Mutating a minibinder against a bacterial acyl-CoA thioesterase

The binder covers a patch of strands and adjoining loops on a bacterial acyl-CoA thioesterase, where leucine and valine side chains lie among polar and basic ones. The binder is a 92-residue helical protein that meets this surface mainly through its third and fourth helices. All structures here are models, and every binding outcome is a prediction drawn from them rather than a measurement.

Target sequence: MADRQLLHTAHIPVRWGDMDSYGHVNNTLYFQYLEEARVAWFETLGIDLEGAAEGPVVLQSLHTYLKPVVHPATVVVELYAGRLGTSSLVLEHRLHTLEDPQGTYGEGHCKLVWVRHAENRSTPVPDSIRAAIA

Starting binder: SKLKKNLEKARKEILSYVEKLGDEEIIKLAEKVLDDLEKIIKEVKDPEERLKKMDEALFGQFEEVEDYDPEGRKAYVMYKVSQKFNKYFVNN

The predicted pose of the binder on its target:
Amino acid sequence: MADRQLLHTAHIPVRWGDMDSYGHVNNTLYFQYLEEARVAWFETLGIDLEGAAEGPVVLQSLHTYLKPVVHPATVVVELYAGRLGTSSLVLEHRLHTLEDPQGTYGEGHCKLVWVRHAENRSTPVPDSIRAAIA
Amino acid sequence: SKLKKNLEKARKEILSYVEKLGDEEIIKLAEKVLDDLEKIIKEVKDPEERLKKMDEALFGQFEEVEDYDPEGRKAYVMYKVSQKFNKYFVNN
Repeated sequence: MADRQLLHTAHIPVRWGDMDSYGHVNNTLYFQYLEEARVAWFETLGIDLEGAAEGPVVLQSLHTYLKPVVHPATVVVELYAGRLGTSSLVLEHRLHTLEDPQGTYGEGHCKLVWVRHAENRSTPVPDSIRAAIA
Repeated sequence: SKLKKNLEKARKEILSYVEKLGDEEIIKLAEKVLDDLEKIIKEVKDPEERLKKMDEALFGQFEEVEDYDPEGRKAYVMYKVSQKFNKYFVNN
């Protein structure tokens, strides 16, 4: 019930240049942190996205901004298993910092679909992902 | 409003895309999704709640076709529809 399966935890140092004119991490950069986190997880499963004939594409990504991140900080992204379909995977996330691990700075999800663009079709989620979530 | 104008643009672009495919089932699917999104925009005033409901409506239709789509054709079309929709409503 409360037991979402934790798939991966990523640590992403915030750069001073990530700050906007208000002194907080630019909201668009959070999606880059989220992308880095899911790519890192794929790498742990042996999934190589570079040049692959088929791969994940983002159907939708949603992030709720609860608390602004301010430099210096290390963003910690926790990725959790959501719905696993035939060709789709929902990755849920919670974002905090090393400096405030009990704080929730943001949360949301990323809805992914595996596709083969050359054939204009979706493809099954890789077996390695399905095994990791099982 | 801007939401209404963006929905009109998305509807035009999406329907133009799916109509060229010539599959009446896919056209009806796209029309249903667009009608659901329009209803949400009209009925849900809170921007955060509206975004969540629109996300659910779009992905819910994808989920309905995914398991009965062995060639992946409908799911891929829904991905392209989502891509065109997000062009007008993206807050990535």

Each design is compared with the parent sequence, meaning the best design up to that point.

The first design combines E66L and N91P. Binder E66, on helix 3, hydrogen bonds to the backbone of target T86, S87 and S88 and to both serine side chains, while binder N91 has no steady contact. The design ranks far lower and cannot be placed reliably on the target. Leucine cannot accept those hydrogen bonds, a likely cause, though the proline may contribute.

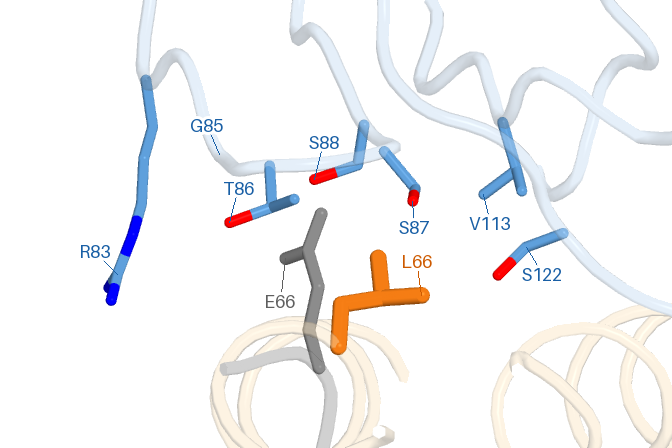
E66L beside target T86, S87 and S88, with the old side chain gray, the new one orange and target residues blue. Dashes in these pictures mark polar contacts in a single prediction; the text follows the consensus of the predictions, so the two can differ.

D55Q changes a helix 3 aspartate that lies against target Q60, hydrogen bonds to H109 and forms a salt bridge with K111. The result is a large predicted gain, and this becomes the parent sequence. Q55 stays against target Q60 and bonds to it through its own backbone, while the salt bridge, the H109 bond and the contact of binder L51 with target L62 disappear. These contacts do not readily explain the gain, but a neutral amide may be cheaper to bury here than a carboxylate.

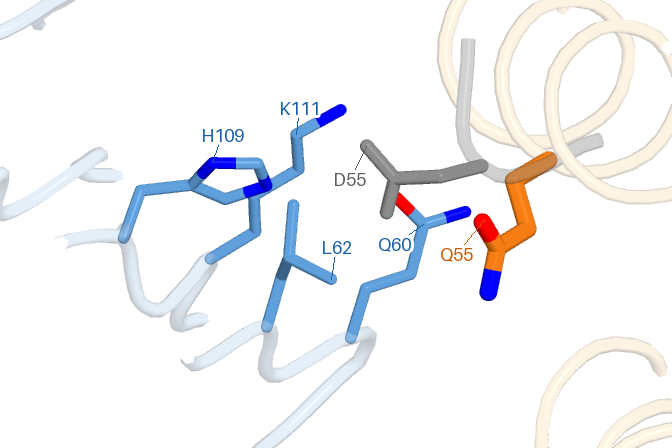
D55Q with target Q60, H109 and K111.

Next come D67R and Y76M. The binder's loop residue D67 hydrogen bonds to target T86. Its Y76, on helix 4, rests against target V115, H117, N120 and R121 and hydrogen bonds to H117. The pair is expected to reduce affinity sharply, and no dependable binding mode emerges. Losing the ring could be responsible, as could adding positive charge near the target's basic residues.

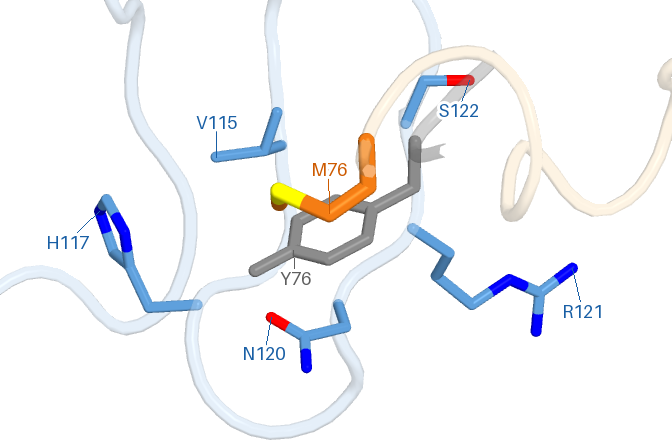
Y76M with target V115, H117, N120 and R121.

E63D shortens a helix 3 glutamate that forms a salt bridge with target R83. This design ranks lower. D63 keeps that bridge and adds one to target K111, but binder F59 slips off target V90 and K111, and Q55 loses its backbone bond. The shorter acid may draw the helix into a position that suits its neighbors less well.

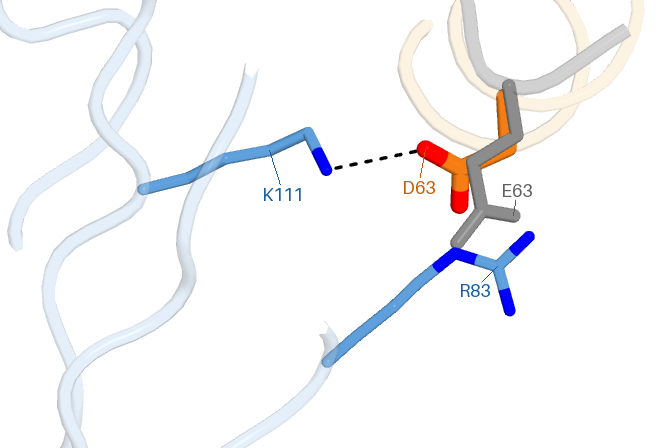
E63D with target R83 and K111.

The next design pairs E63D with F59I, replacing a helix 3 phenylalanine that touches target L59, V90 and K111. It is expected to enhance affinity, and both mutations enter the parent sequence. I59 lies against target Q60 and K111, D63 again bridges R83 and K111, and binder F62 gains contact with K111. Since E63D alone ranks lower, isoleucine makes the difference in this background, perhaps because a smaller hydrophobic group fits better beside the new salt bridge.

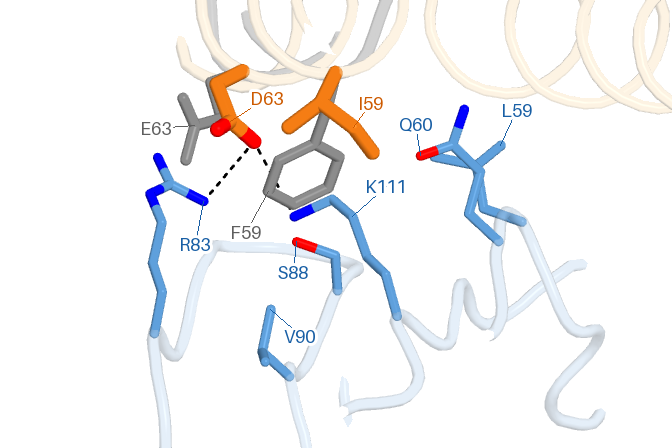
F59I and E63D with target L59, Q60, R83 and K111.

Q55E and E66L alter the binder's glutamine against target Q60 and its glutamate at target T86 to S88, which now also forms a salt bridge with R83. A large predicted loss follows. E55 holds no steady contact, L66 only grazes the serines, and binder F62 pulls away from target S88 and K111. Restoring a charge at 55 and removing the hydrogen bond acceptor at 66 could both cost.

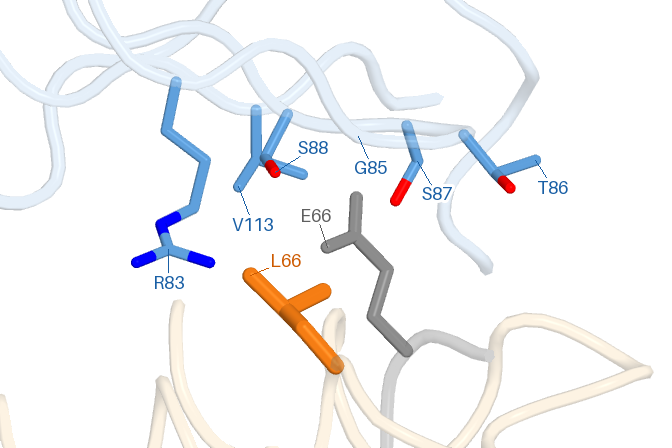
E66L with target R83, T86, S87 and S88.

On helix 1, Y17V and L21P replace a tyrosine that hydrogen bonds to target N120 and a leucine that just reaches it. The design ranks much lower. Neither new residue keeps a steady contact, and proline may also distort the helix.

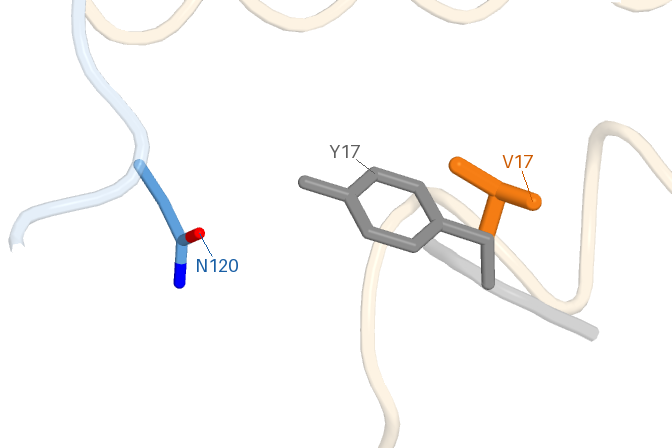
Y17V with target N120.

E66K and G72V change the glutamate held by the target's serines and R83, along with a binder loop glycine whose backbone bonds to target S122. Together they are expected to reduce affinity greatly, leaving the complex poorly defined. Lysine would face a like charge in R83, and valine may crowd the close backbone approach.

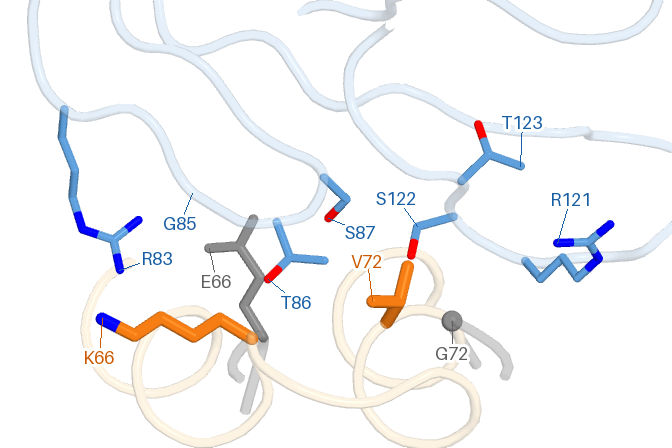
E66K and G72V with target R83, T86, S87 and S122, overlaid on the parent pose.

E66R changes the same glutamate, joined by D69G at a loop aspartate that skims target S122. The predicted loss is large, with no trustworthy placement. Arginine donates hydrogen bonds where this site seems to need an acceptor, and glycine may loosen the binder's loop.

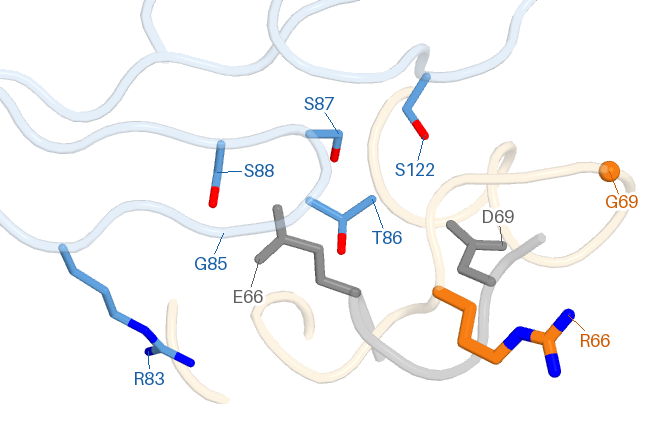
E66R and D69G with target R83, S87, S88 and S122.

D69F and Y76L replace that lightly engaged aspartate and the tyrosine against target V115 and H117. This design ranks far below the parent sequence, and its position on the target is uncertain. Leucine offers neither a flat ring nor a hydroxyl, although the bulky F69 may share the blame.

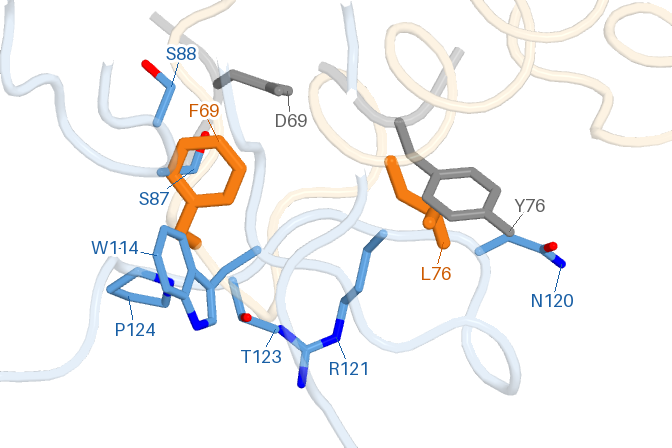
Y76L and D69F with target S87, N120 and R121, overlaid on the parent pose.

L21A trims the helix 1 leucine at the edge of target N120, while E66Q neutralizes the glutamate at the target's serines. Predicted affinity drops steeply, and no reliable complex forms in the model. Glutamine keeps the glutamate's shape, so the charge itself may matter, but alanine could also weaken the binder's own packing.

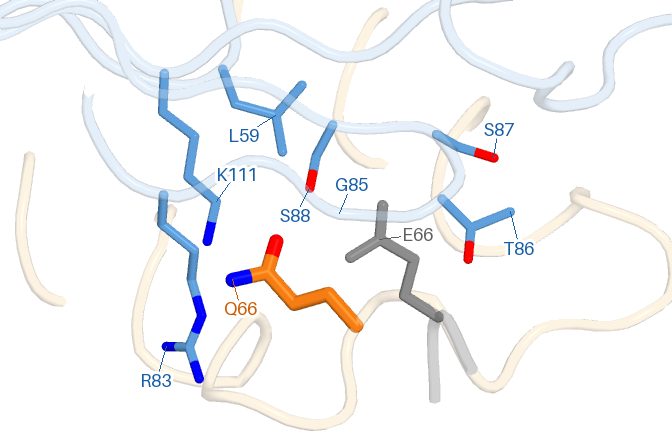
E66Q with target R83, T86, S87 and S88.

Y76N alone replaces the ring that spans target V115, H117, N120 and R121. It ranks far lower. The binder shifts, with N76 touching R121 and bonding to the backbone of target S122, while binder E66 loses target T86 and binder F62 loses target S88. The large ring appears to help hold the whole interface in register.

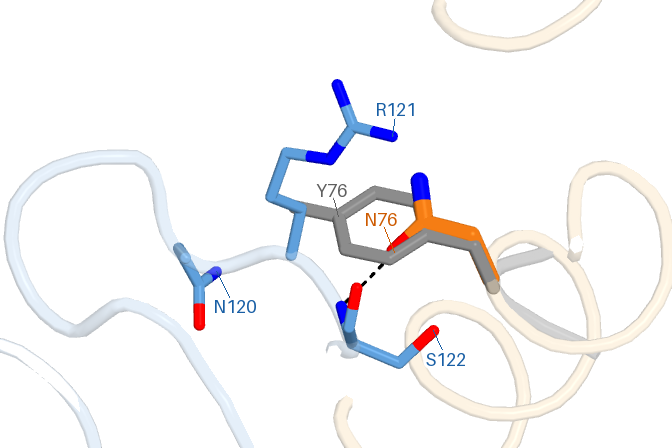
Y76N with target N120, R121 and S122, the old binder overlaid on the new pose.

I59N and M78Q replace the isoleucine against target Q60 and K111 and a helix 4 methionine that brushes target L59. The design is expected to reduce affinity substantially and has no well-defined binding mode. Both mutations put polar amides where nonpolar surface probably serves better.

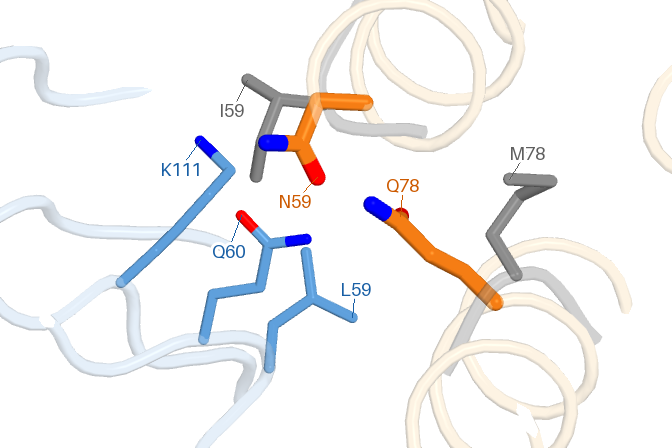
I59N and M78Q with target L59, Q60 and K111, overlaid on the parent pose.

D36G changes a helix 2 residue with no steady target contact, and L58F a helix 3 leucine that only grazes target Q60. The pair ranks higher and is carried into the parent sequence. F58 settles against target L59, binder E56 gains contact with target L62, and G36 stays out of the interface. Added hydrophobic coverage is a plausible reason, though neither mutation is tested alone.

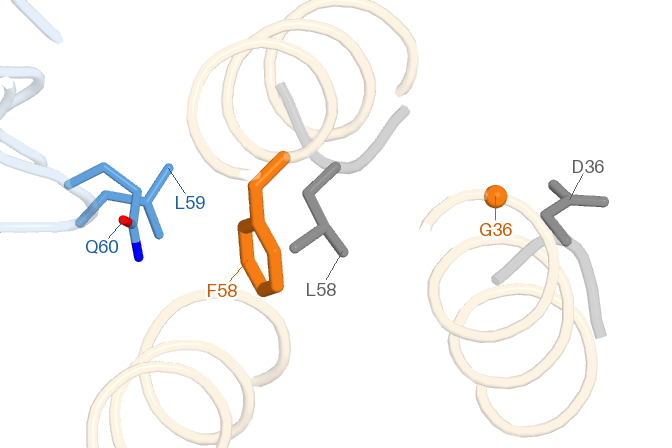
L58F and D36G, with target L59 and Q60.

E56K and F58A change those helix 3 residues against target L62 and L59, respectively. They bring a large predicted loss and an unresolved binding position. Alanine would uncover target L59, and lysine adds positive charge to a helix facing basic residues.

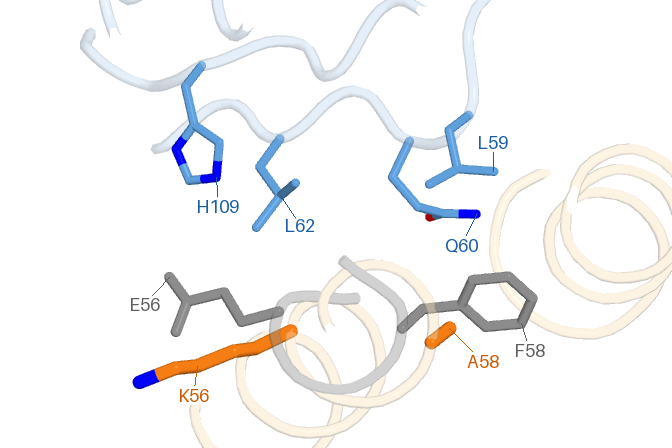
E56K and F58A with target L59, Q60 and L62, overlaid on the parent pose.

I59N and G72E alter the isoleucine against target Q60 and K111 and the glycine bonded to target S122. The design ranks much lower. Neither replacement has a steady contact, and binder Q55 and E56 come away from target L62. Lost nonpolar packing and a crowded loop are both possible causes.

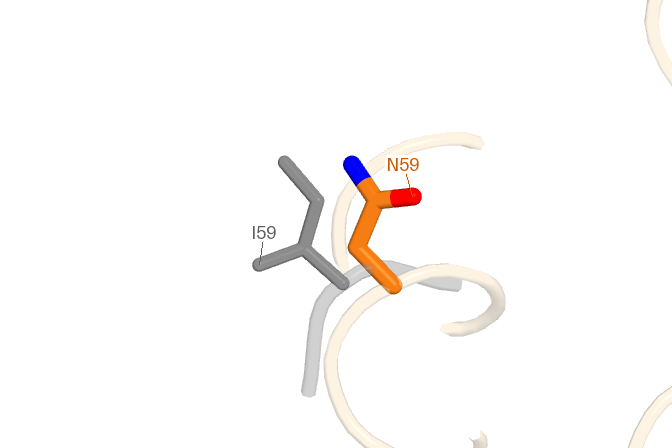
I59N, with the old binder overlaid on the new pose and no target residue close enough to draw.

F58S and F62M replace two helix 3 rings that touch target L59, with F62 also reaching target S88, K111 and V113. Affinity is expected to fall sharply, and the model finds no convincing placement. Serine and a flexible methionine probably cover this hydrophobic patch poorly.

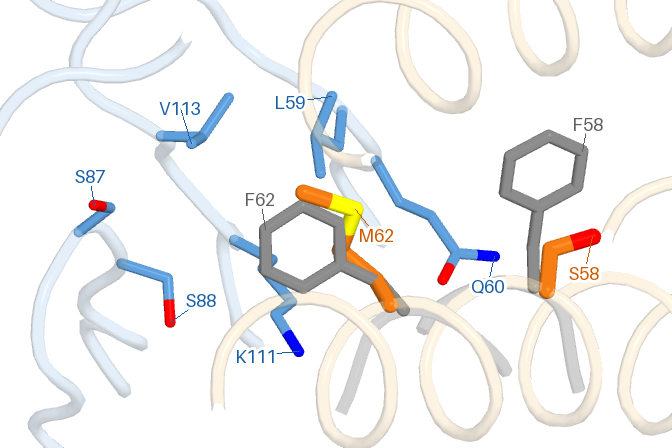
F62M and F58S with target L59, S88, K111 and V113.

K12E reverses a charge on helix 1 at a position with no steady target contact. The ranking is essentially unchanged, and the parent sequence stays. E12 also lies outside the interface, which likely explains the indifference.

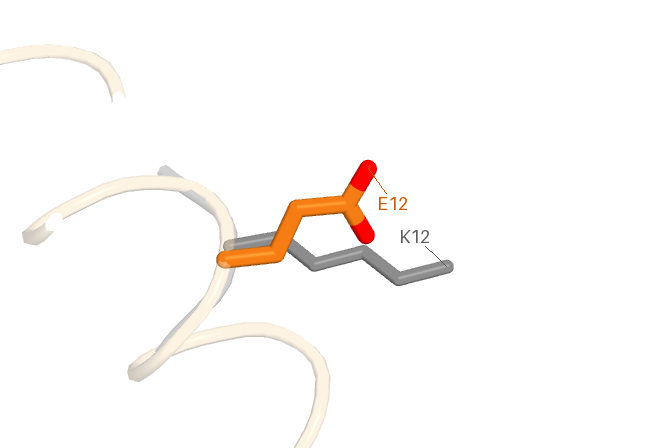
K12E, with no target residue close enough to draw.

Y76D puts an aspartate in place of the tyrosine against target V115, H117, N120 and R121. The predicted loss is large, and the binder cannot be positioned with any certainty. Even with target R121 nearby, a short acid apparently cannot replace the ring's broad contact.

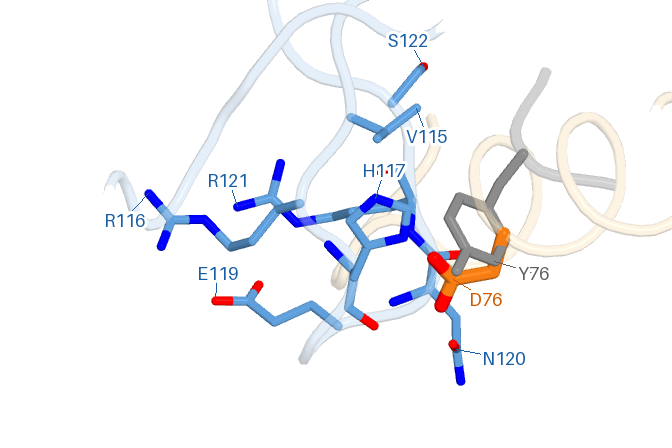
Y76D with target V115, H117, N120 and R121, overlaid on the parent pose.

The best design carries D36G, D55Q, L58F, F59I and E63D. It ranks far higher than the start, and its interface is modeled with confidence.

Final binder: SKLKKNLEKARKEILSYVEKLGDEEIIKLAEKVLDGLEKIIKEVKDPEERLKKMQEAFIGQFDEVEDYDPEGRKAYVMYKVSQKFNKYFVNN

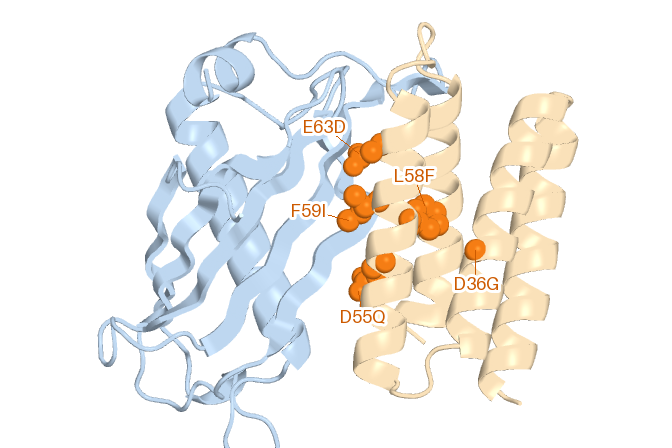
The final complex, with the target pale blue, the binder pale orange and side chains that differ from the start as orange spheres.

The predictions favor a binder that covers the target's strands with nonpolar side chains and grips the flanking loops with hydrogen bonds. On helix 3, that means phenylalanines at 58 and 62 over target L59, a neutral glutamine at 55 beside target Q60, and isoleucine at 59. Aspartate at 63 bridges target R83 and K111, but is favored only alongside that isoleucine. At the flanks, the models favor glutamate at 66 for target R83 and T86 to S88, glycine at 72 against target S122, and tyrosine at 76 against target V115 and H117.

The evidence for Y76 is the most direct of these flanking positions, since E66 and G72 are only ever mutated alongside another residue. The predictions argue against shrinking the ring at 76, neutralizing or reversing the charge at 66, and placing small or polar residues over the hydrophobic patch. An extra salt bridge does not by itself make a design rank higher on this surface.